Fitting a minibinder to ribosomal protein uS9

How does a small protein hold on to a surface where positive charges lie among exposed nonpolar side chains? Covering nonpolar groups is favorable, but taking water away from a charge is costly unless it finds a partner. This site on the eukaryotic small ribosomal subunit protein uS9 poses that problem to our helical, 63-residue minibinder.

The target sequence: MATPATESVQCFGRKKTAVAVTHCKRGRGLIKVNGSPIELVKPEILRYKAFEPILLLGRHRFVGVDMRIRVRGGGKTSQIYAIRQSIAKALVAYYQKYVDEQAKKEVKDILMRYDRTLLVADPRRCEPKKFGGRGARSRFQKSYR

The starting binder: EISPDEFNWNLTDEEEEEFFDFLEAQLARLDREFPGIGDEEYEEFRAWVFRRFYEIMMERRRQ

All structures and binding changes here are computed predictions, not experimental observations. Each step makes substitutions in the binder and is compared with the best design so far.

Q: Binder E17 forms a salt bridge with target R72. In which direction, if any, does E17R move binding?

A: Sharply downward, in the prediction. No reliable bound arrangement emerges, plausibly because an attraction becomes a repulsion between two arginines. We keep the starting design.

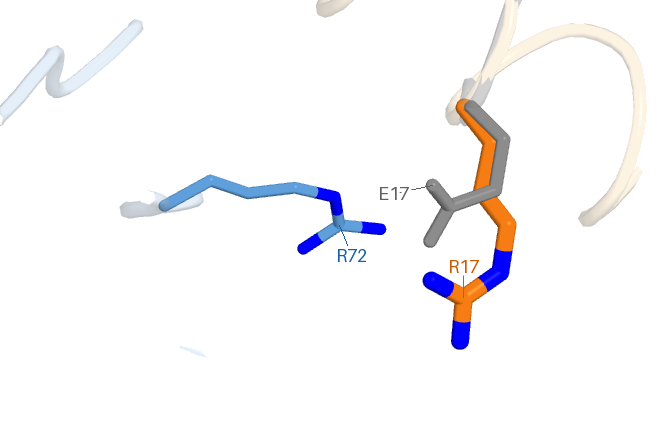
E17R is overlaid on the earlier pose near target R72, with the old side chain gray, the new one orange and the target's residues blue. Throughout, dashed lines are the polar contacts of just the one model drawn; some don't hold up in repeat predictions, and the text doesn't count them.

Q: Binder F20 rests against target strand residues V19, V21, R70, V71 and R72. Would F20E be a gain or a loss?

A: A large predicted loss, with no dependable placement of the binder. The arginines might seem to invite an acid, but their hydrocarbon stems and the valines probably form a nonpolar patch. F20 stays.

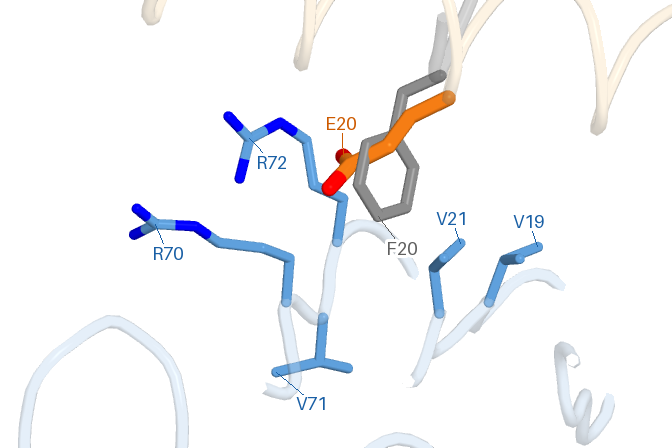
F20E is overlaid on the earlier pose beside target V19, V21, R70, V71 and R72.

Q: Binder L27 touches target F12, R14 and V19, while binder F34, in a loop, touches target R139 and F140. What do L27I and F34Y together do to binding?

A: They are predicted to improve it, and both are carried forward. I27 keeps the same partners, and Y34 adds target F131 to its own. Contacts also shift elsewhere, with binder N8 reaching target Q10 and H23. Broader aromatic packing may help, but we cannot credit either substitution alone.

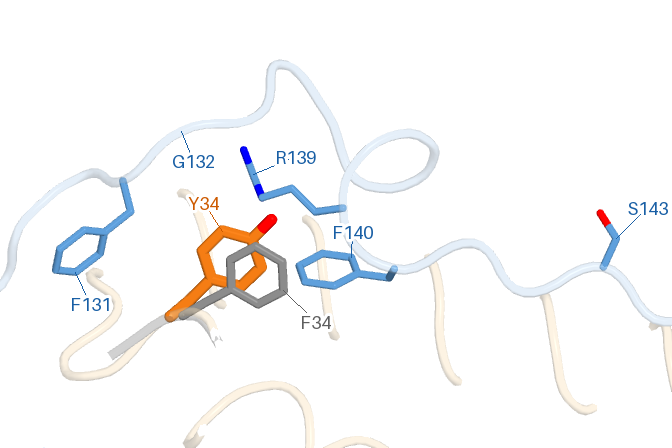
F34Y is shown with target F131, R139 and F140.

Q: Binder E17 pairs with target R72, and binder L30 lies against target F140. What is the net effect of E17K with L30E?

A: A net loss in predicted binding, so neither is kept. The binder shifts, and K17 only grazes target R72. E30 retains target F140 while adding a salt bridge to R139 and a hydrogen bond to Y144. The charge reversal at 17 may outweigh these additions, though E30 could carry its own cost.

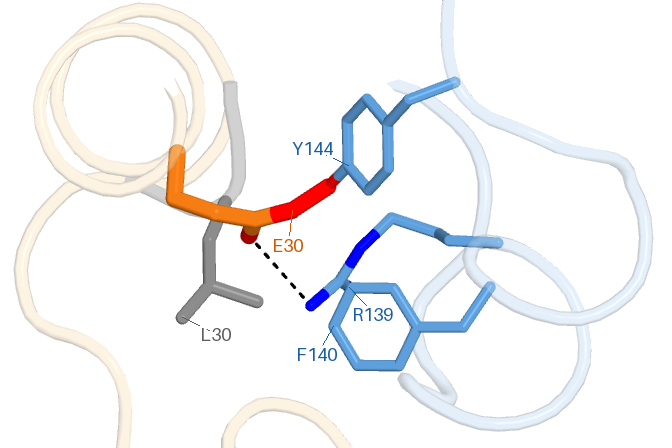
L30E is shown with target R139, F140 and Y144.

Q: Binder G36, in a loop, brushes target C126 and P128. Would G36D hurt binding?

A: Yes, it is predicted to hurt badly, leaving no trustworthy complex. The loop may need glycine's backbone freedom or lack room for a side chain. G36 stays.

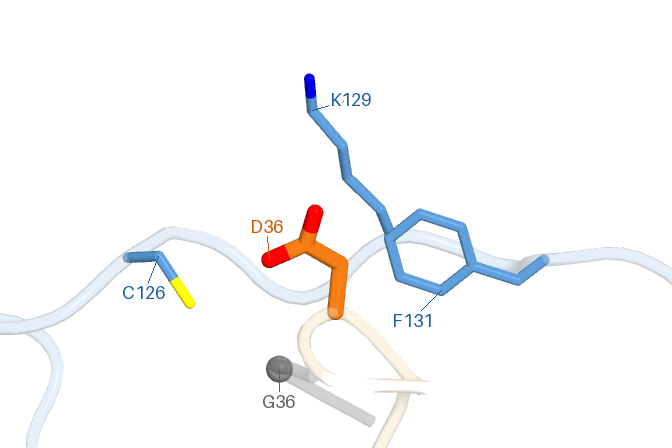
G36D is overlaid on the earlier pose near target C126, K129 and F131.

Q: Binder P4, in the first helix, has no lasting contact with the target. A colleague thinks P4L would bind more poorly. Does the prediction agree?

A: Yes, by a wide margin, and the binder cannot be placed reliably. Contacts do not explain this, although proline may help shape the start of the helix. P4 stays.

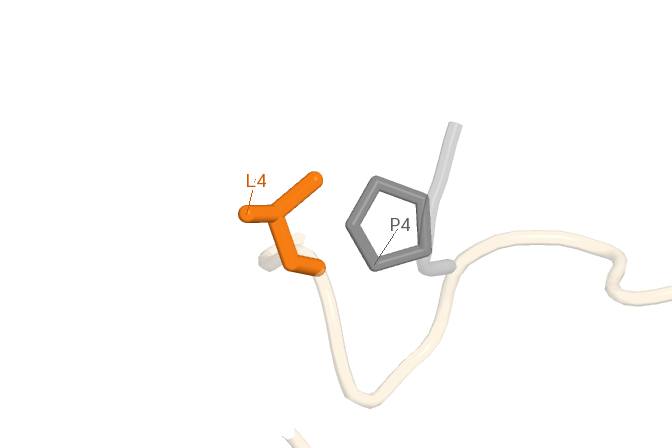
P4L is overlaid on the earlier pose, with no target residue close enough to draw.

Q: Binder R29 hydrogen-bonds to the backbone of target R139 and F140 and leans on F140. Which way does R29K move binding?

A: Far downward, as modelled, with no convincing bound arrangement. The charge is unchanged, so arginine's flat end group, which donates several hydrogen bonds, probably matters. R29 stays.

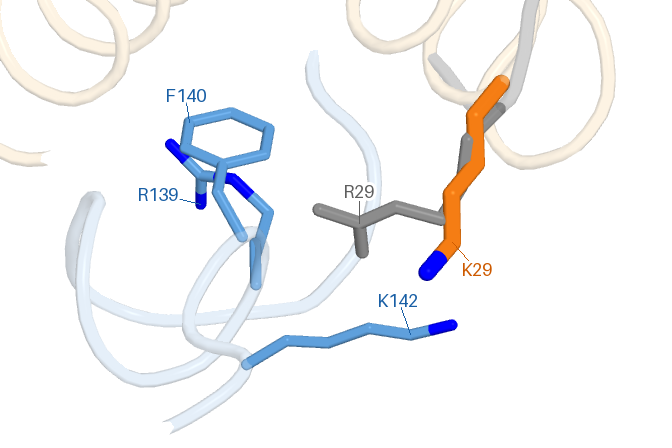
R29K is overlaid on the earlier pose near target R139, F140 and K142.

Q: Binder D5 touches and hydrogen-bonds to target S8, while binder D13 just reaches target R70. Is D5A with D13E a gain or a loss?

A: A large computed loss, leaving the binder's position uncertain, and both are dropped. Alanine cannot make that side-chain hydrogen bond, but the longer acid at 13 may also contribute.

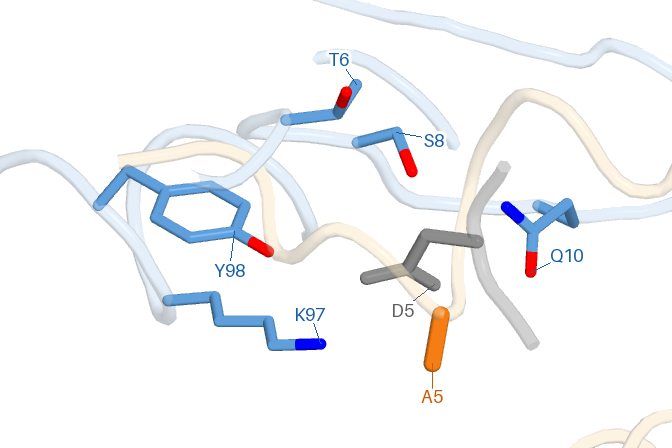
D5A is overlaid on the earlier pose near target S8, Q10, K97 and Y98.

Q: Return to binder F20, on the patch formed by target V19, V21 and R70 through R72. How does F20Y affect binding?

A: It impairs predicted binding, so F20 remains. Y20 keeps most of the packing, loses target V71, and hydrogen-bonds to the backbone of target V21 and R70. Those bonds may not repay the cost of removing water from a hydroxyl in nonpolar surroundings.

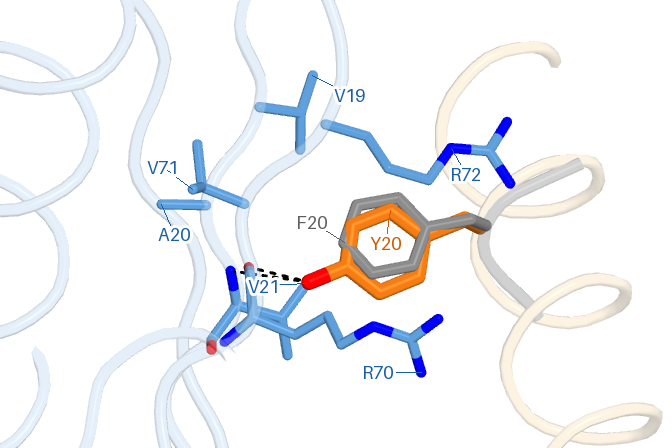
F20Y is shown with target V19, V21, R70, V71 and R72.

Q: Binder W9 spreads across target H23, K25, D66 and R68, and binder F19 meets target V21. What is the net effect of W9F with F19V?

A: A heavy net loss is predicted, with no reliable complex, and neither is kept. Both side chains shrink and probably cover the target's strands less well, though we cannot divide the blame.

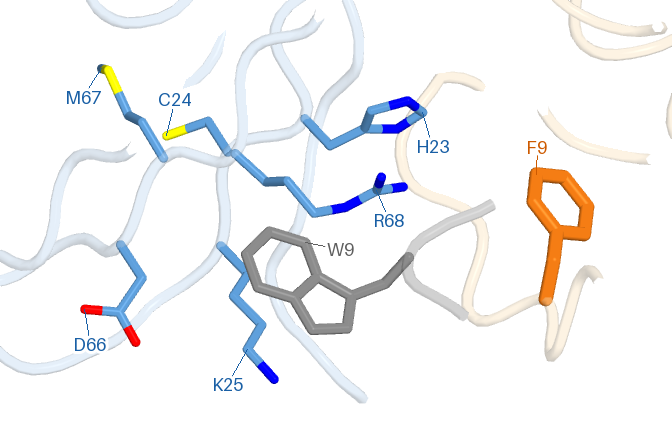
W9F is overlaid on the earlier pose beside target H23, K25, D66 and R68.

Q: In the binder's third helix, F50 sits against target Q10, C11 and V21, while E59 has no regular target partner. Would F50L with E59N hurt?

A: Yes, severely, according to the prediction, and both are dropped. There is no dependable complex to inspect. Losing the ring's packing is a plausible cause, but E59N could also disturb the helix.

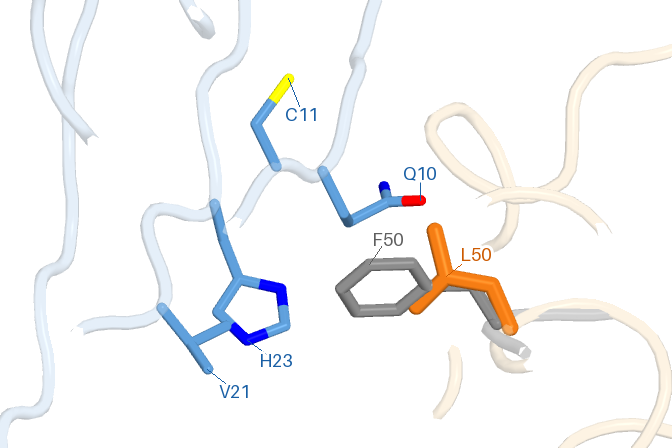
F50L is overlaid on the earlier pose beside target Q10, C11, V21 and H23.

Q: Binder L11, in the loop after the first helix, only skims target R68. Our colleague expects L11M to weaken binding. Does it?

A: No, it is predicted to bind more strongly, and it joins the best design so far. M11 makes no persistent target contact, but binder E16 gains a hydrogen bond to target H23. The benefit may be indirect, through how the loop positions the neighboring helices.

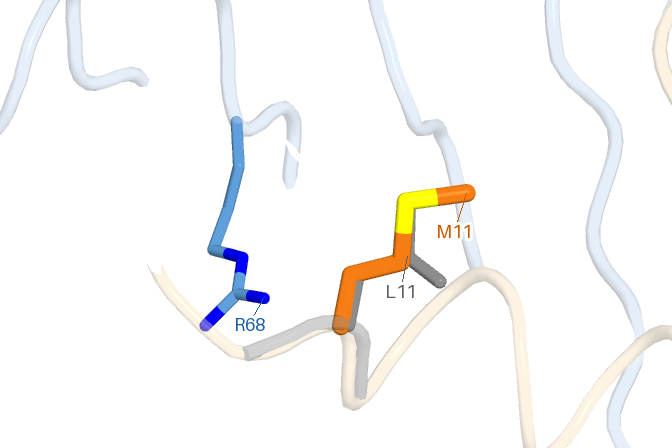
L11M is shown with target R68.

Q: Binder D39, at the start of the third helix, forms a salt bridge with target K108. Which way does D39P move binding?

A: Neither way to any clear degree in the prediction, so D39 stays. P39 has no stable target contact. The bridge may be worth little, or proline's suitability for a helix start may offset its loss.

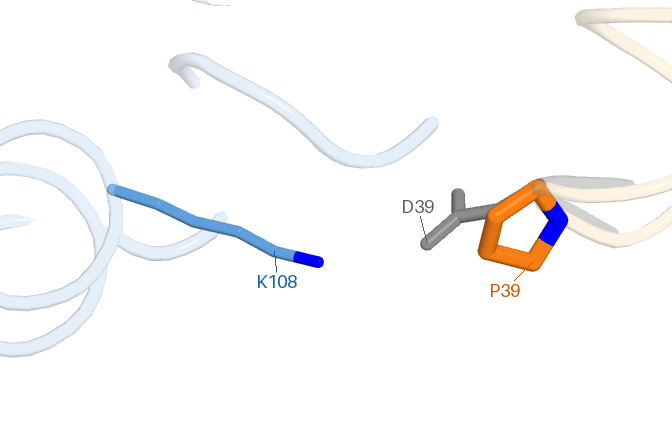
D39P is shown with target K108.

Q: Binder E17 pairs with target R72. Binder Y42 touches target F12 and K89 and hydrogen-bonds to the F12 backbone. Is E17R with Y42L a gain or a loss?

A: A predicted loss, and neither is kept. The binder sits differently, with R17 lacking a lasting partner and L42 against target K16 and T17. Charge reversal is again a suspect, but the effect of Y42L is not isolated.

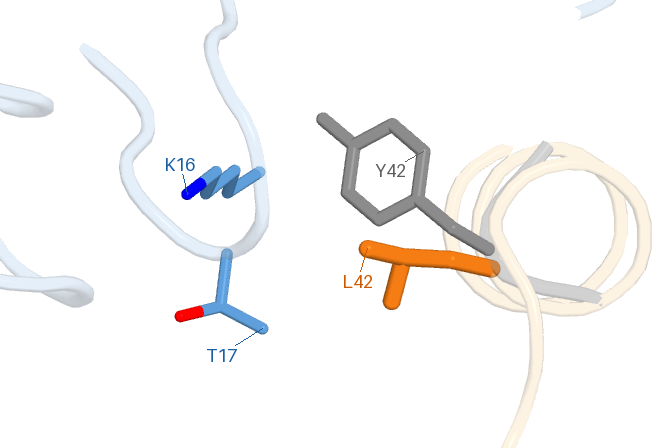
Y42L is shown near target K16 and T17, with the old binder overlaid on the new pose.

Q: Binder N8, in the first helix, touches and hydrogen-bonds to target Q10. What does N8Y do to binding?

A: It improves modelled binding and is carried forward. Y8 lies against target Q10 and H23, and binder D5 picks up a hydrogen bond to Q10. Farther away, binder D39 trades target K108 for R116 and R125, while binder Y42 and R46 each lose a contact. The ring probably covers the strands better, though the rearrangements may count too.

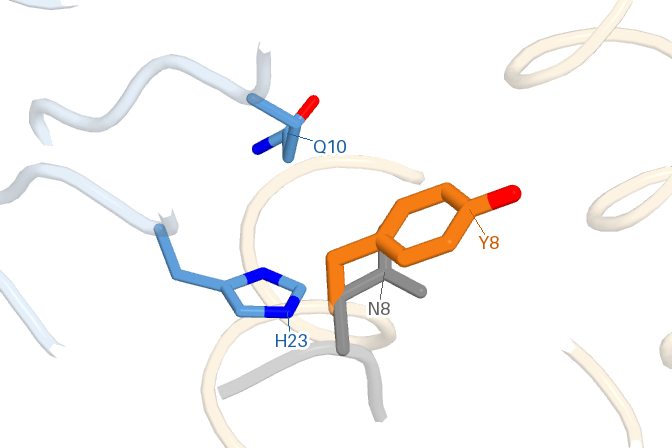
N8Y is shown with target Q10 and H23.

Q: Binder E24 forms a salt bridge with target R72, and binder loop residue G38 lightly touches target R125. What is the net effect of E24L with G38S?

A: A net loss in computed binding, so both are dropped. L24 meets target V19 in place of making the bridge, and S38 holds no target contact. The lost charge pair is a likely cause, but replacing a loop glycine may also cost something.

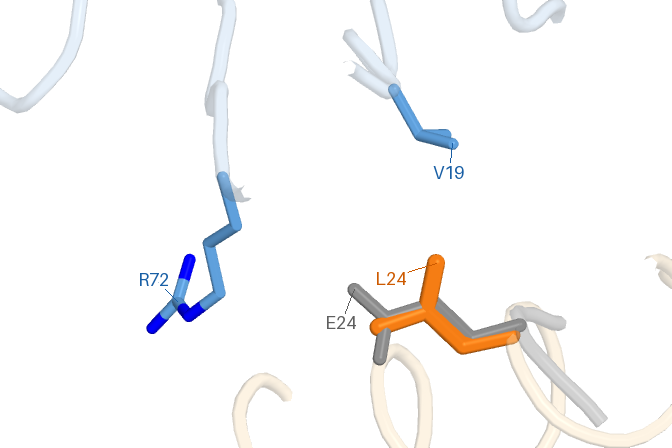
E24L is shown with target V19 and R72.

Q: Binder F20 now covers target V19, V21, R70 and R72. Would F20L hurt?

A: No, little real effect is predicted, and F20 stays. L20 keeps only the two arginines. Binder E17 gains a salt bridge to target R70, while binder D39 loses its bridge to target R125. Set beside glutamate and tyrosine, leucine suggests that being nonpolar matters more here than having a ring.

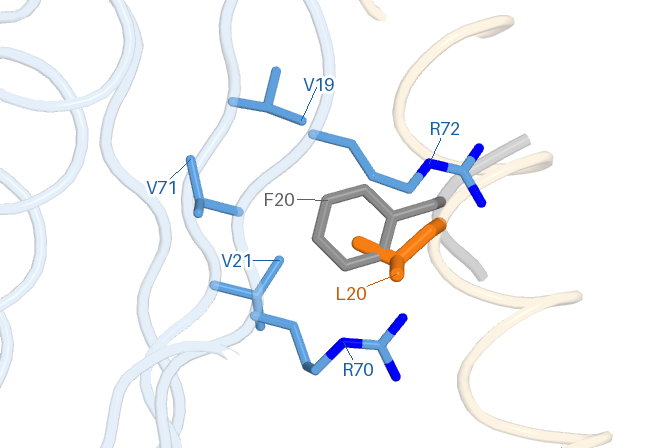
F20L is shown with target V19, V21, R70, V71 and R72.

The best design overall carries N8Y, L11M, L27I and F34Y. It is predicted to bind far better than the start, and its interface is modelled with confidence.

Its sequence: EISPDEFYWNMTDEEEEEFFDFLEAQIARLDREYPGIGDEEYEEFRAWVFRRFYEIMMERRRQ

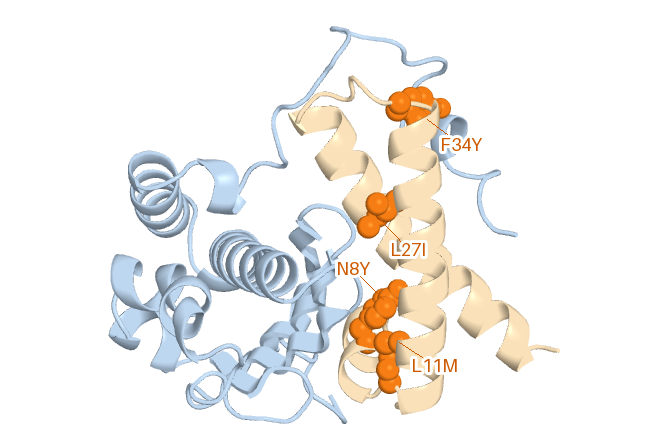
The final complex shows the target in pale blue and the binder in pale orange, with side chains that differ from the start as orange spheres.

What, then, does this target want? The predictions favor broad aromatic and nonpolar cover. Binder Y8, W9, F19, F20, L23, I27, Y42 and F50 lie across the target's strands around Q10, F12, V19, V21 and H23. Binder L30, Y34, F45 and W48 gather around target F140. Single substitutions support tyrosine at binder position 8, phenylalanine or leucine at 20, arginine at 29 and, away from direct contact, methionine at 11. The case for I27 and Y34 rests on the pair together.

The predictions also favor acids facing the target's positive charges: binder D21 and E24 at target R72, binder D31 at target R14, and binder E44 at target R139. Not every bridge is essential, as D39P suggests. In the binder, they argue against a positive charge at 17, an acid or hydroxyl at 20 and, less certainly, smaller side chains at 9, 19, 42 and 50. They also favor keeping binder P4 and G36, which appear to matter despite having little or no contact with the target.